# Nanobody variants against ribonuclease HII

Target, ribonuclease HII from Prochlorococcus marinus: MREKKEEDLQQVLNKVSEVGIDEVGRGAVFGPVFSAVVVLTEKNKFILKQFGVKDSKKLTPKKRKLLLPKILLLSSDYGIGQSSAREIDMLGIRVATELSMIRALKKLKEKPSEIIVDGPLLLRPWKGIQKNIVSGDSKITAIASASIVAKVARDNLMERLEKKYSGYLIFKNKGYGTREHFSNIKKNGITNLHRKSFLNQSDLI

Starting nanobody, numbered sequentially along its chain: QLQLVESGGGLVQAGGSMRLSCAASRNFDMQIQGWHRQAPGKQRELVAKIEGGKIYYADSVKGRFTISRDNTKNTVYLQMNSLKVEDTAVYYCAALDDTLGEIYWGQGTQVTVSS

Predicted complex (target, then binder):
């Protein structure tokens, strides 16, 4: 009796219970948009919650970097995808974001039966079951985990790009349109990684 | 309390092989054990892990690295073959103590692959 009940609980805890997707960099004026998917069992979801994998937008950069290895160790699988500034300009931000999510999903070894997507908008190219959760990074551990994975990956890319695209303070602003970033655009011009469709003439002069 | 001690790192020429060991200071429930690495200026990444008998490898090492475990010694190994300069990093072992819900990390061992 006790051993059978413990085996039943262990089977439930070891099954995949959440597949969460989130994007980062949708509002940036420089560089790609990133998306990540994280696959969690019920057991590992609980452990990550105890480590403080929640409300990912309120975490410091240092805390995100500390949590990332734990997320990677405890996830059953994960994927990262991106869509370039050129793709954003050609396709529009919604389609480009969907493309980055599909690219992340393609990295998974097995197609999930159900996904949970952050925000109110359907991932239209996905033909399987999906749920949309507004503020999902505050409510769903797999989405919070995905947000951290995508954020750290994109921030690392922005730091690497600073050397080639100096003069825009990319290491600090992470490609977002801060006052100083726009000032440097006026001074130095745009680069091939700037999202031209996000910029108007006043941003350039 | 629980300690993980890595050993086996060092200098090796490209194309060579090396085996890392991660010994636990005592027996514990080892549901997840894995190896991470961190190259200079890069974020720590998962290299390989064992979870409930299932094995994961990062794409960058698949086919070249093998993770294995010796239950009698409470030791996890990472066999690294066909080494590349890009494999240069500090390698850390990790284990989940399932009873306490805690992750333990080793202090790391340096692997340097010269061309």
């Amino acid at each position: 009796m006790r051993e059978k009940k413990e085996e039943d609980l262990q089977q439930v805890l070891n099954k995949v219970s959440e597949v969460g997707i989130d994007e980062v960099g949708r509002g940036a004026v420089f560089g790609p948009v990133f998306s990540a998917v994280v696959v969690l069992t019920e057991k590992n979801k609980f452990i990550l919650k105890q480590f403080g994998v929640k409300d990912s937008k309120k975490l410091t950069p240092k805390k995100r970097k500390l949590l990332l290895p734990k997320i990677l160790l405890l996830s059953s699988d994960y994927g990262i995808g991106q869509s370039s500034a050129r793709e954003i300009d050609m396709l529009g931000i919604r389609v480009a974001t969907e493309l980055s999510m599909i690219r992340a999903l393609k990295k998974l070894k097995e197609k999930p039966s159900e996904i949970i997507v952050d925000g109110p908008l359907l991932l239209r190219p996905w033909k399987g079951i999906q749920k949309n959760i507004v503020s999902g990074d505050s409510k769903i551990t797999a989405i919070a985990s995905a947000s951290i994975v995508a954020k750290v990956a994109r921030d690392n890319l922005m730091e690497r790009l600073e050397k080639k695209y100096s003069g825009y303070l990319i290491f600090k602003n992470k490609g977002y349109g801060t006052r100083e970033h726009f000032s440097n655009i006026k001074k130095n011009g745009i680069t091939n990684l700037h999202r031209k469709s996000f910029l108007n003439q006043s941003d350039l002069i | 309390q629980l300690q993980l001690v890595e050993s086996g790192g060092g200098l090796v020429q490209a194309g060579g092989s090396m085996r890392l060991s991660c010994a636990a200071s005592r027996n514990f429930d080892m549901q997840i054990q894995g190896w991470h690495r961190q190259a200079p200026g890069k974020q720590r990444e998962l290299v390989a892990k064992i979870e409930g008998g299932k094995i994961y490898y990062a794409d960058s090492v698949k086919g070249r690295f093998t993770i294995s475990r010796d239950n009698t010694k409470n030791t996890v190994y990472l066999q690294m073959n066909s080494l590349k300069v890009e494999d240069t990093a500090v390698y850390y072992c990790a284990a989940l103590d399932d009873t306490l819900g805690e992750i333990y990390w080793g202090q790391g061992t340096q692997v340097t692959v010269s061309s």

All structures and outcomes here are computed predictions, not experimental measurements.

## Trial 1

What does I32→T, in the binder's CDR1, do to the starting design?

Prediction: The variant ranks higher and becomes the reference, the design on which further changes are made. I32 rests against the target's helical L73 and L74, whereas the smaller, polar threonine touches only L73. Contacts alone do not explain the gain.

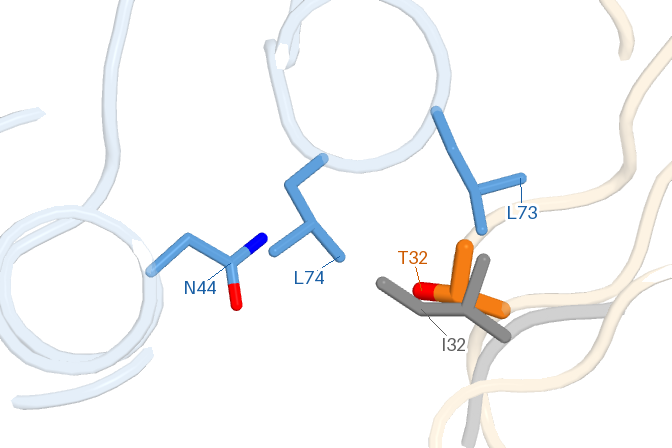
I32→T near target N44, L73 and L74, with the old side chain gray, the new one orange and target residues blue. Throughout, dashed lines are the polar contacts of just the one model drawn; the discussion ignores those that don't recur across predictions.

## Trial 2

How does K49→R, in CDR2, compare with the reference?

Prediction: It is expected to be a far weaker binder and is set aside. K49 hydrogen-bonds to the target backbone at L72, L73 and S75, where a helix ends, and leans on L73. Arginine keeps the charge, yet the binder can no longer be placed reliably. Lysine's compact ammonium tip may fit among the backbone carbonyls better than a broad guanidinium group.

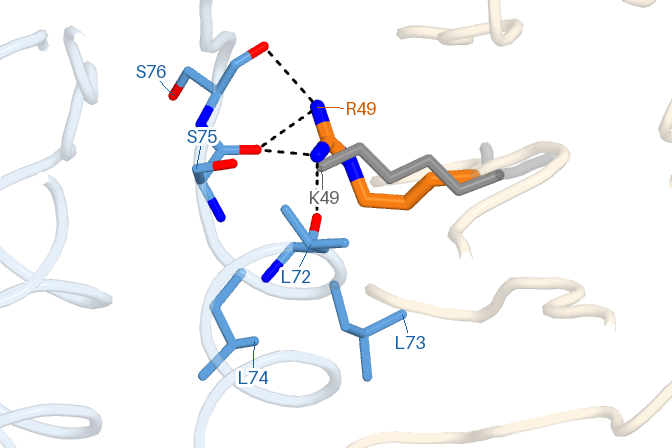
K49→R beside target L72, L73, L74, S75 and S76.

## Trial 3

What follows from L96→F + D98→F in CDR3?

Prediction: The pair comes out far behind, so the reference stands. L96 lies against target I47 and L74, and D98 forms a salt bridge with target K43. The variant has no dependable pose. Crowding or the loss of the charge pair could be responsible, but the two changes cannot be judged separately.

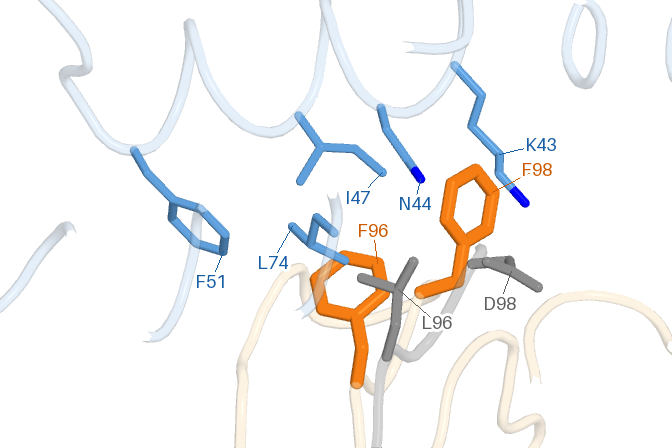
L96→F + D98→F with target K43, N44, I47, F51 and L74.

## Trial 4

Where does M30→S, in CDR1, rank?

Prediction: It ranks higher and is carried forward. Neither methionine nor the small, polar serine makes lasting contact with the target. Elsewhere, binder K54 gains a salt bridge to target E110, so the benefit may be indirect, perhaps through a shift in the loops.

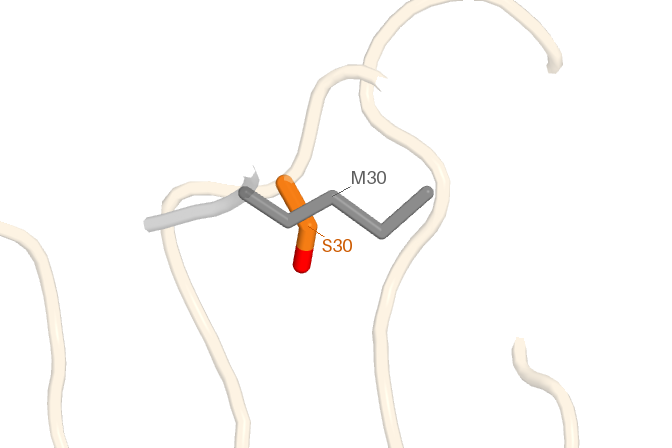
M30→S, with no target residue near enough to be drawn.

## Trial 5

What is the effect of Y56→L + A94→I, in CDR2 and CDR3?

Prediction: Together they are expected to enhance affinity, and both join the reference. Y56 touches and hydrogen-bonds to Y78 on a target strand, while L56 lies against target K109 instead. A94 meets only target L73, but the larger isoleucine also reaches P69, plausibly filling hydrophobic space beside the helix.

The surrounding contacts shift too. Binder H36 now touches target L72, binder Q43 meets target I80, and the backbone of binder G41 hydrogen-bonds to target R160. Meanwhile H36 and K49 lose their bonds to the target backbone at P69 and L72, respectively, and binder L46 leaves L72. Neither change can take sole credit.

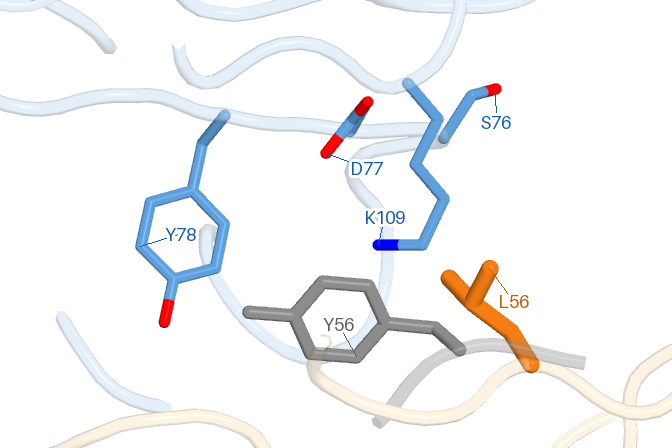
Y56→L near target S76, D77, Y78 and K109.

## Trial 6

How does the binder fare with T32→V + K49→Y?

Prediction: This combination is predicted to weaken binding greatly and is dropped. In the reference, T32 touches target L73, and K49 bonds to the backbone of L73 and S75. Valine removes a hydroxyl and tyrosine replaces the charged tip with a ring. The resulting pose is uncertain, and either change could be the cause.

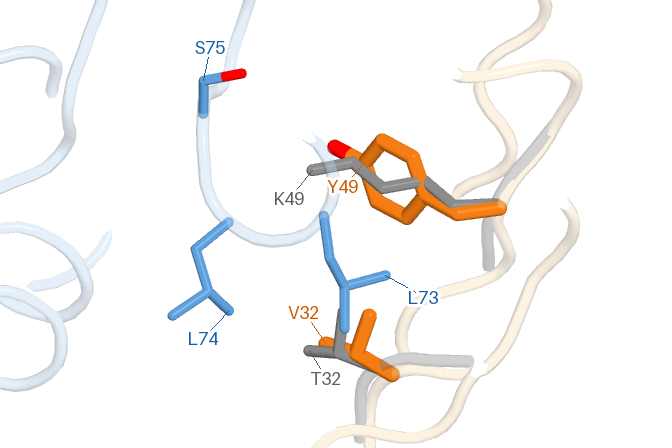
T32→V + K49→Y laid onto the earlier design's pose, with target L73, L74 and S75.

## Trial 7

What happens with G101→W in CDR3?

Prediction: The design ranks much lower, and glycine stays. G101 only grazes target F51, whereas tryptophan lies against F46, I47 and Q50. These added contacts do not account for the result. The loop may depend on glycine's flexibility or small size.

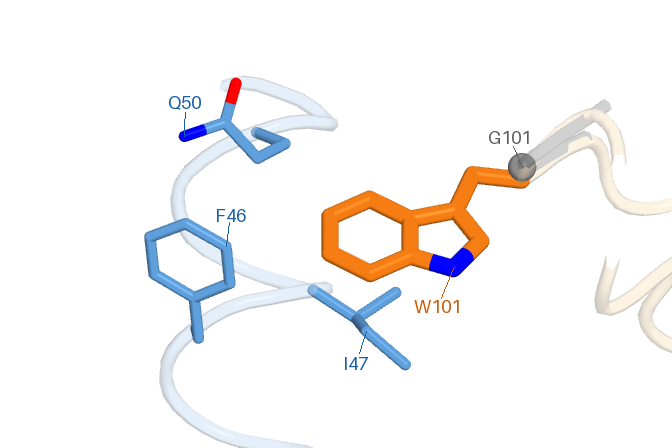
G101→W beside target F46, I47 and Q50.

## Trial 8

How does the CDR2 pair K49→H + L56→Q perform?

Prediction: A much weaker binder is expected, so neither change is kept. The reference uses K49 to bond to the target backbone at L73 and S75, and L56 to touch target K109. The variant cannot be positioned with confidence. Histidine, shorter and mostly neutral, may fail to replace lysine's bonds, though the polar glutamine could also contribute.

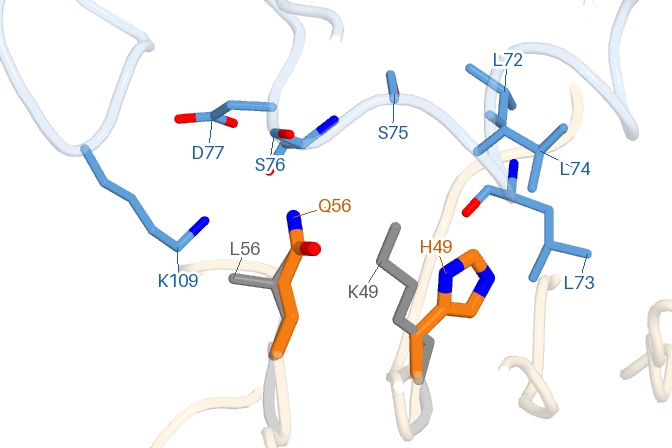
K49→H + L56→Q laid onto the earlier design's pose, with target L72 through D77 and K109.

## Trial 9

What does K49→F do as a single change?

Prediction: It is expected to reduce affinity sharply, and lysine is retained. Phenylalanine's ring cannot donate hydrogen bonds to the target backbone at L73 and S75, and no reliable pose emerges. Taken with the arginine result, this suggests that the site needs both lysine's shape and its bonding tip.

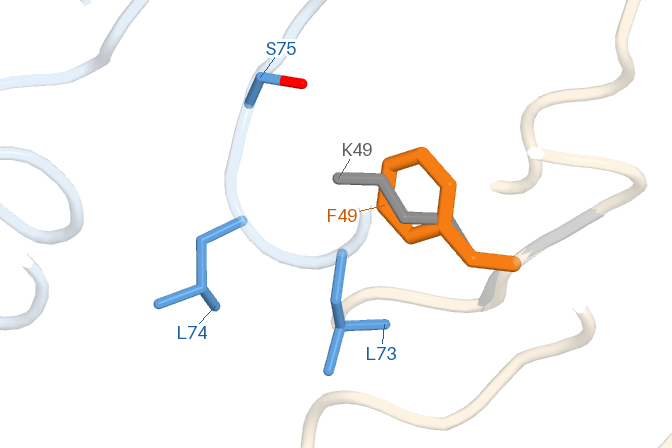
K49→F laid onto the earlier design's pose, with target L73, L74 and S75.

## Trial 10

Where does I103→D, in CDR3, leave the design?

Prediction: It comes out far behind and is discarded. I103 nestles among target F51, K70, L73 and L74, a largely hydrophobic patch. With aspartate, the binder's placement becomes uncertain. Burying a short, charged side chain here probably costs more than any attraction to K70 repays.

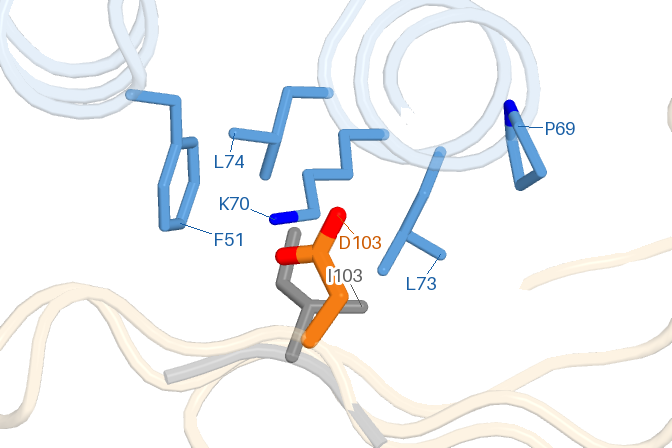
I103→D laid onto the earlier design's pose, with target F51, P69, K70, L73 and L74.

## Trial 11

How does T32→V rank on its own?

Prediction: It ranks far lower, so threonine remains. T32 touches target L73, while the similarly sized valine yields no trustworthy pose. Threonine's hydroxyl may matter, but it shows no hydrogen bond to the target, and the starting design holds a pose with nonpolar isoleucine. The contacts leave so large a drop unexplained.

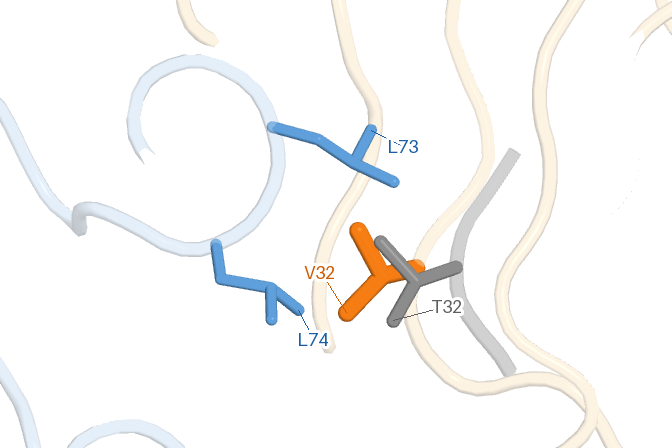
T32→V beside target L73 and L74.

## Trial 12

What comes of D98→M + I103→E in CDR3?

Prediction: The pair is predicted to weaken binding severely and is not adopted. Methionine cannot keep D98's salt bridge to target K43, and glutamate puts a charge where I103 meets F51, K70, L73 and L74. The complex has no well-defined arrangement. This echoes I103→D, although the change at 98 may share the blame.

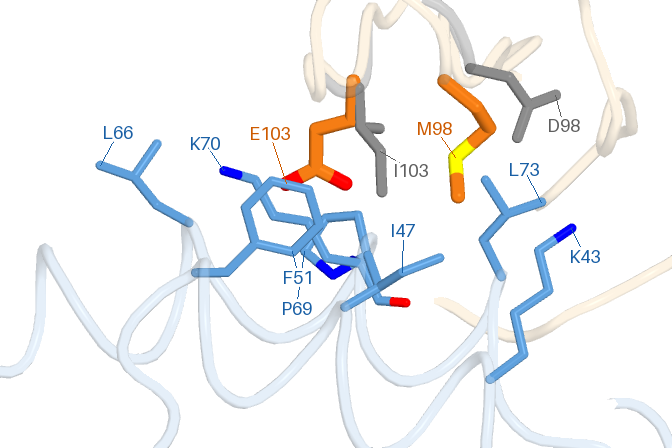
D98→M + I103→E laid onto the earlier design's pose, with target K43, I47, F51, K70 and L73 among those drawn.

## Trial 13

How does G34→L, in CDR1, affect the design?

Prediction: It comes out behind, leaving the reference unchanged. G34 just brushes target L73. With leucine, the binder adopts a different pose, in which L34 only skims target M90 and L91. The original arrangement may lack room for a bulky side chain here.

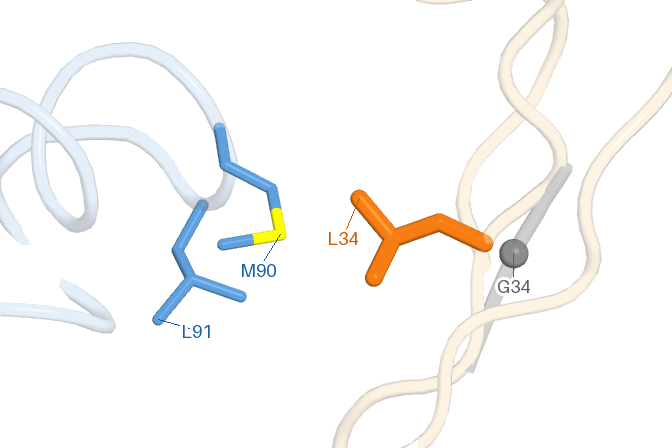
G34→L near target M90 and L91, with the old binder laid onto the new pose.

## Trial 14

What is the result of E51→H + I103→W, in CDR2 and CDR3?

Prediction: A large reduction in affinity is expected, and the reference holds. E51 hydrogen-bonds to target N44, and I103 sits in the patch around F51 and L73. The variant binds differently in the model: H51 touches target L91 and bonds to its backbone, while W103 bonds to E87 and rests against M90 and L91. Tryptophan may be too large for the original patch, but its effect is not isolated.

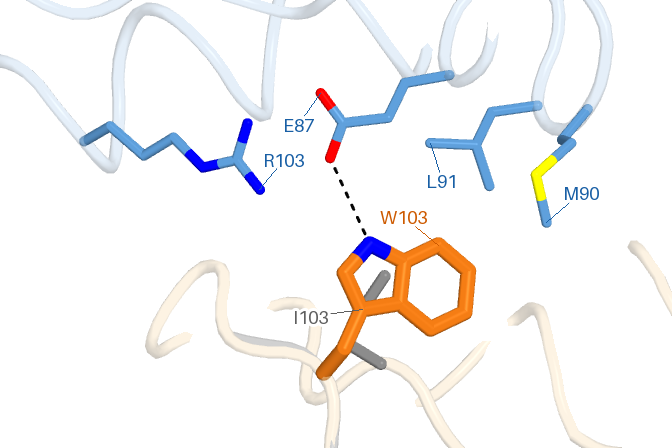
I103→W near target E87, M90, L91 and R103, with the old binder laid onto the new pose.

## Trial 15

How does E51→K, in CDR2, compare?

Prediction: The variant ranks much lower and is not kept. E51 hydrogen-bonds to target N44, whereas lysine leaves the pose unresolved. Its side chain cannot accept that bond, and its positive charge may be unwelcome near target K43.

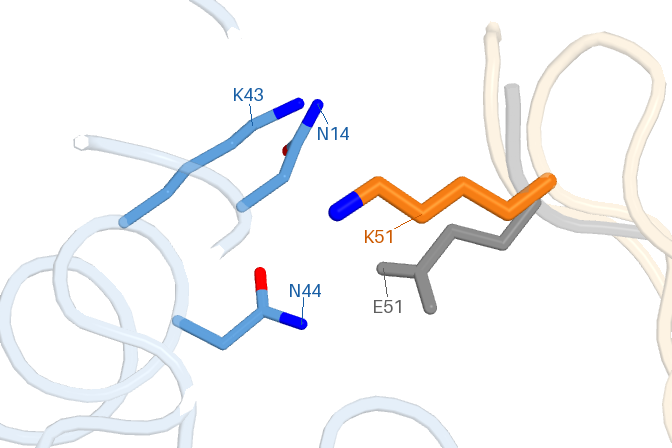
E51→K laid onto the earlier design's pose, with target N14, K43 and N44.

## The resulting design and what the target favors

The best design overall carries M30→S + I32→T + Y56→L + A94→I. It comes out far ahead of the start in the prediction, with moderate confidence in its modelled interface.

Its sequence is: QLQLVESGGGLVQAGGSMRLSCAASRNFDSQTQGWHRQAPGKQRELVAKIEGGKILYADSVKGRFTISRDNTKNTVYLQMNSLKVEDTAVYYCIALDDTLGEIYWGQGTQVTVSS

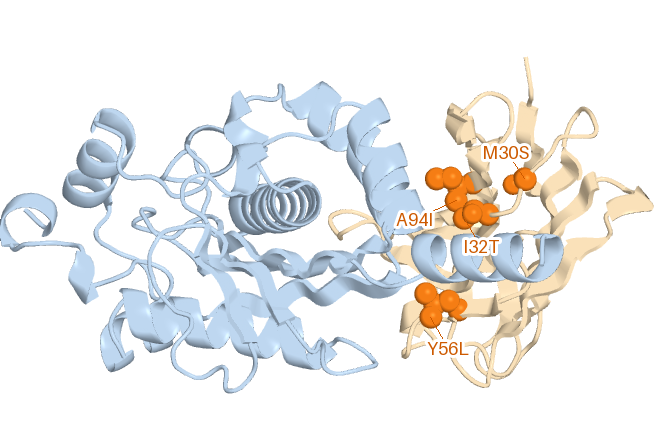
The whole final complex, with the target pale blue, the binder pale orange and side chains that differ from the start as orange spheres.

The predictions favor a binder that covers the target's helical patch of P69, L72, L73 and L74, along with nearby F51. Binder I103 supplies a branched hydrophobic side chain there, accompanied by T32, I94 and framework H36. Polar contacts surround the patch: lysine at 49 for the backbone at the helix end, glutamate at 51 for target N44, and aspartate at 98 for target K43, though 98 is varied only alongside other positions. Serine at 30 and threonine at 32 are each favored, and L56 and I94 are favored as a pair.

The predictions argue against replacing K49, even with arginine, putting an acid at 103, reversing the charge at 51, using valine at 32, or exchanging the glycines at 34 and 101 for bulky residues.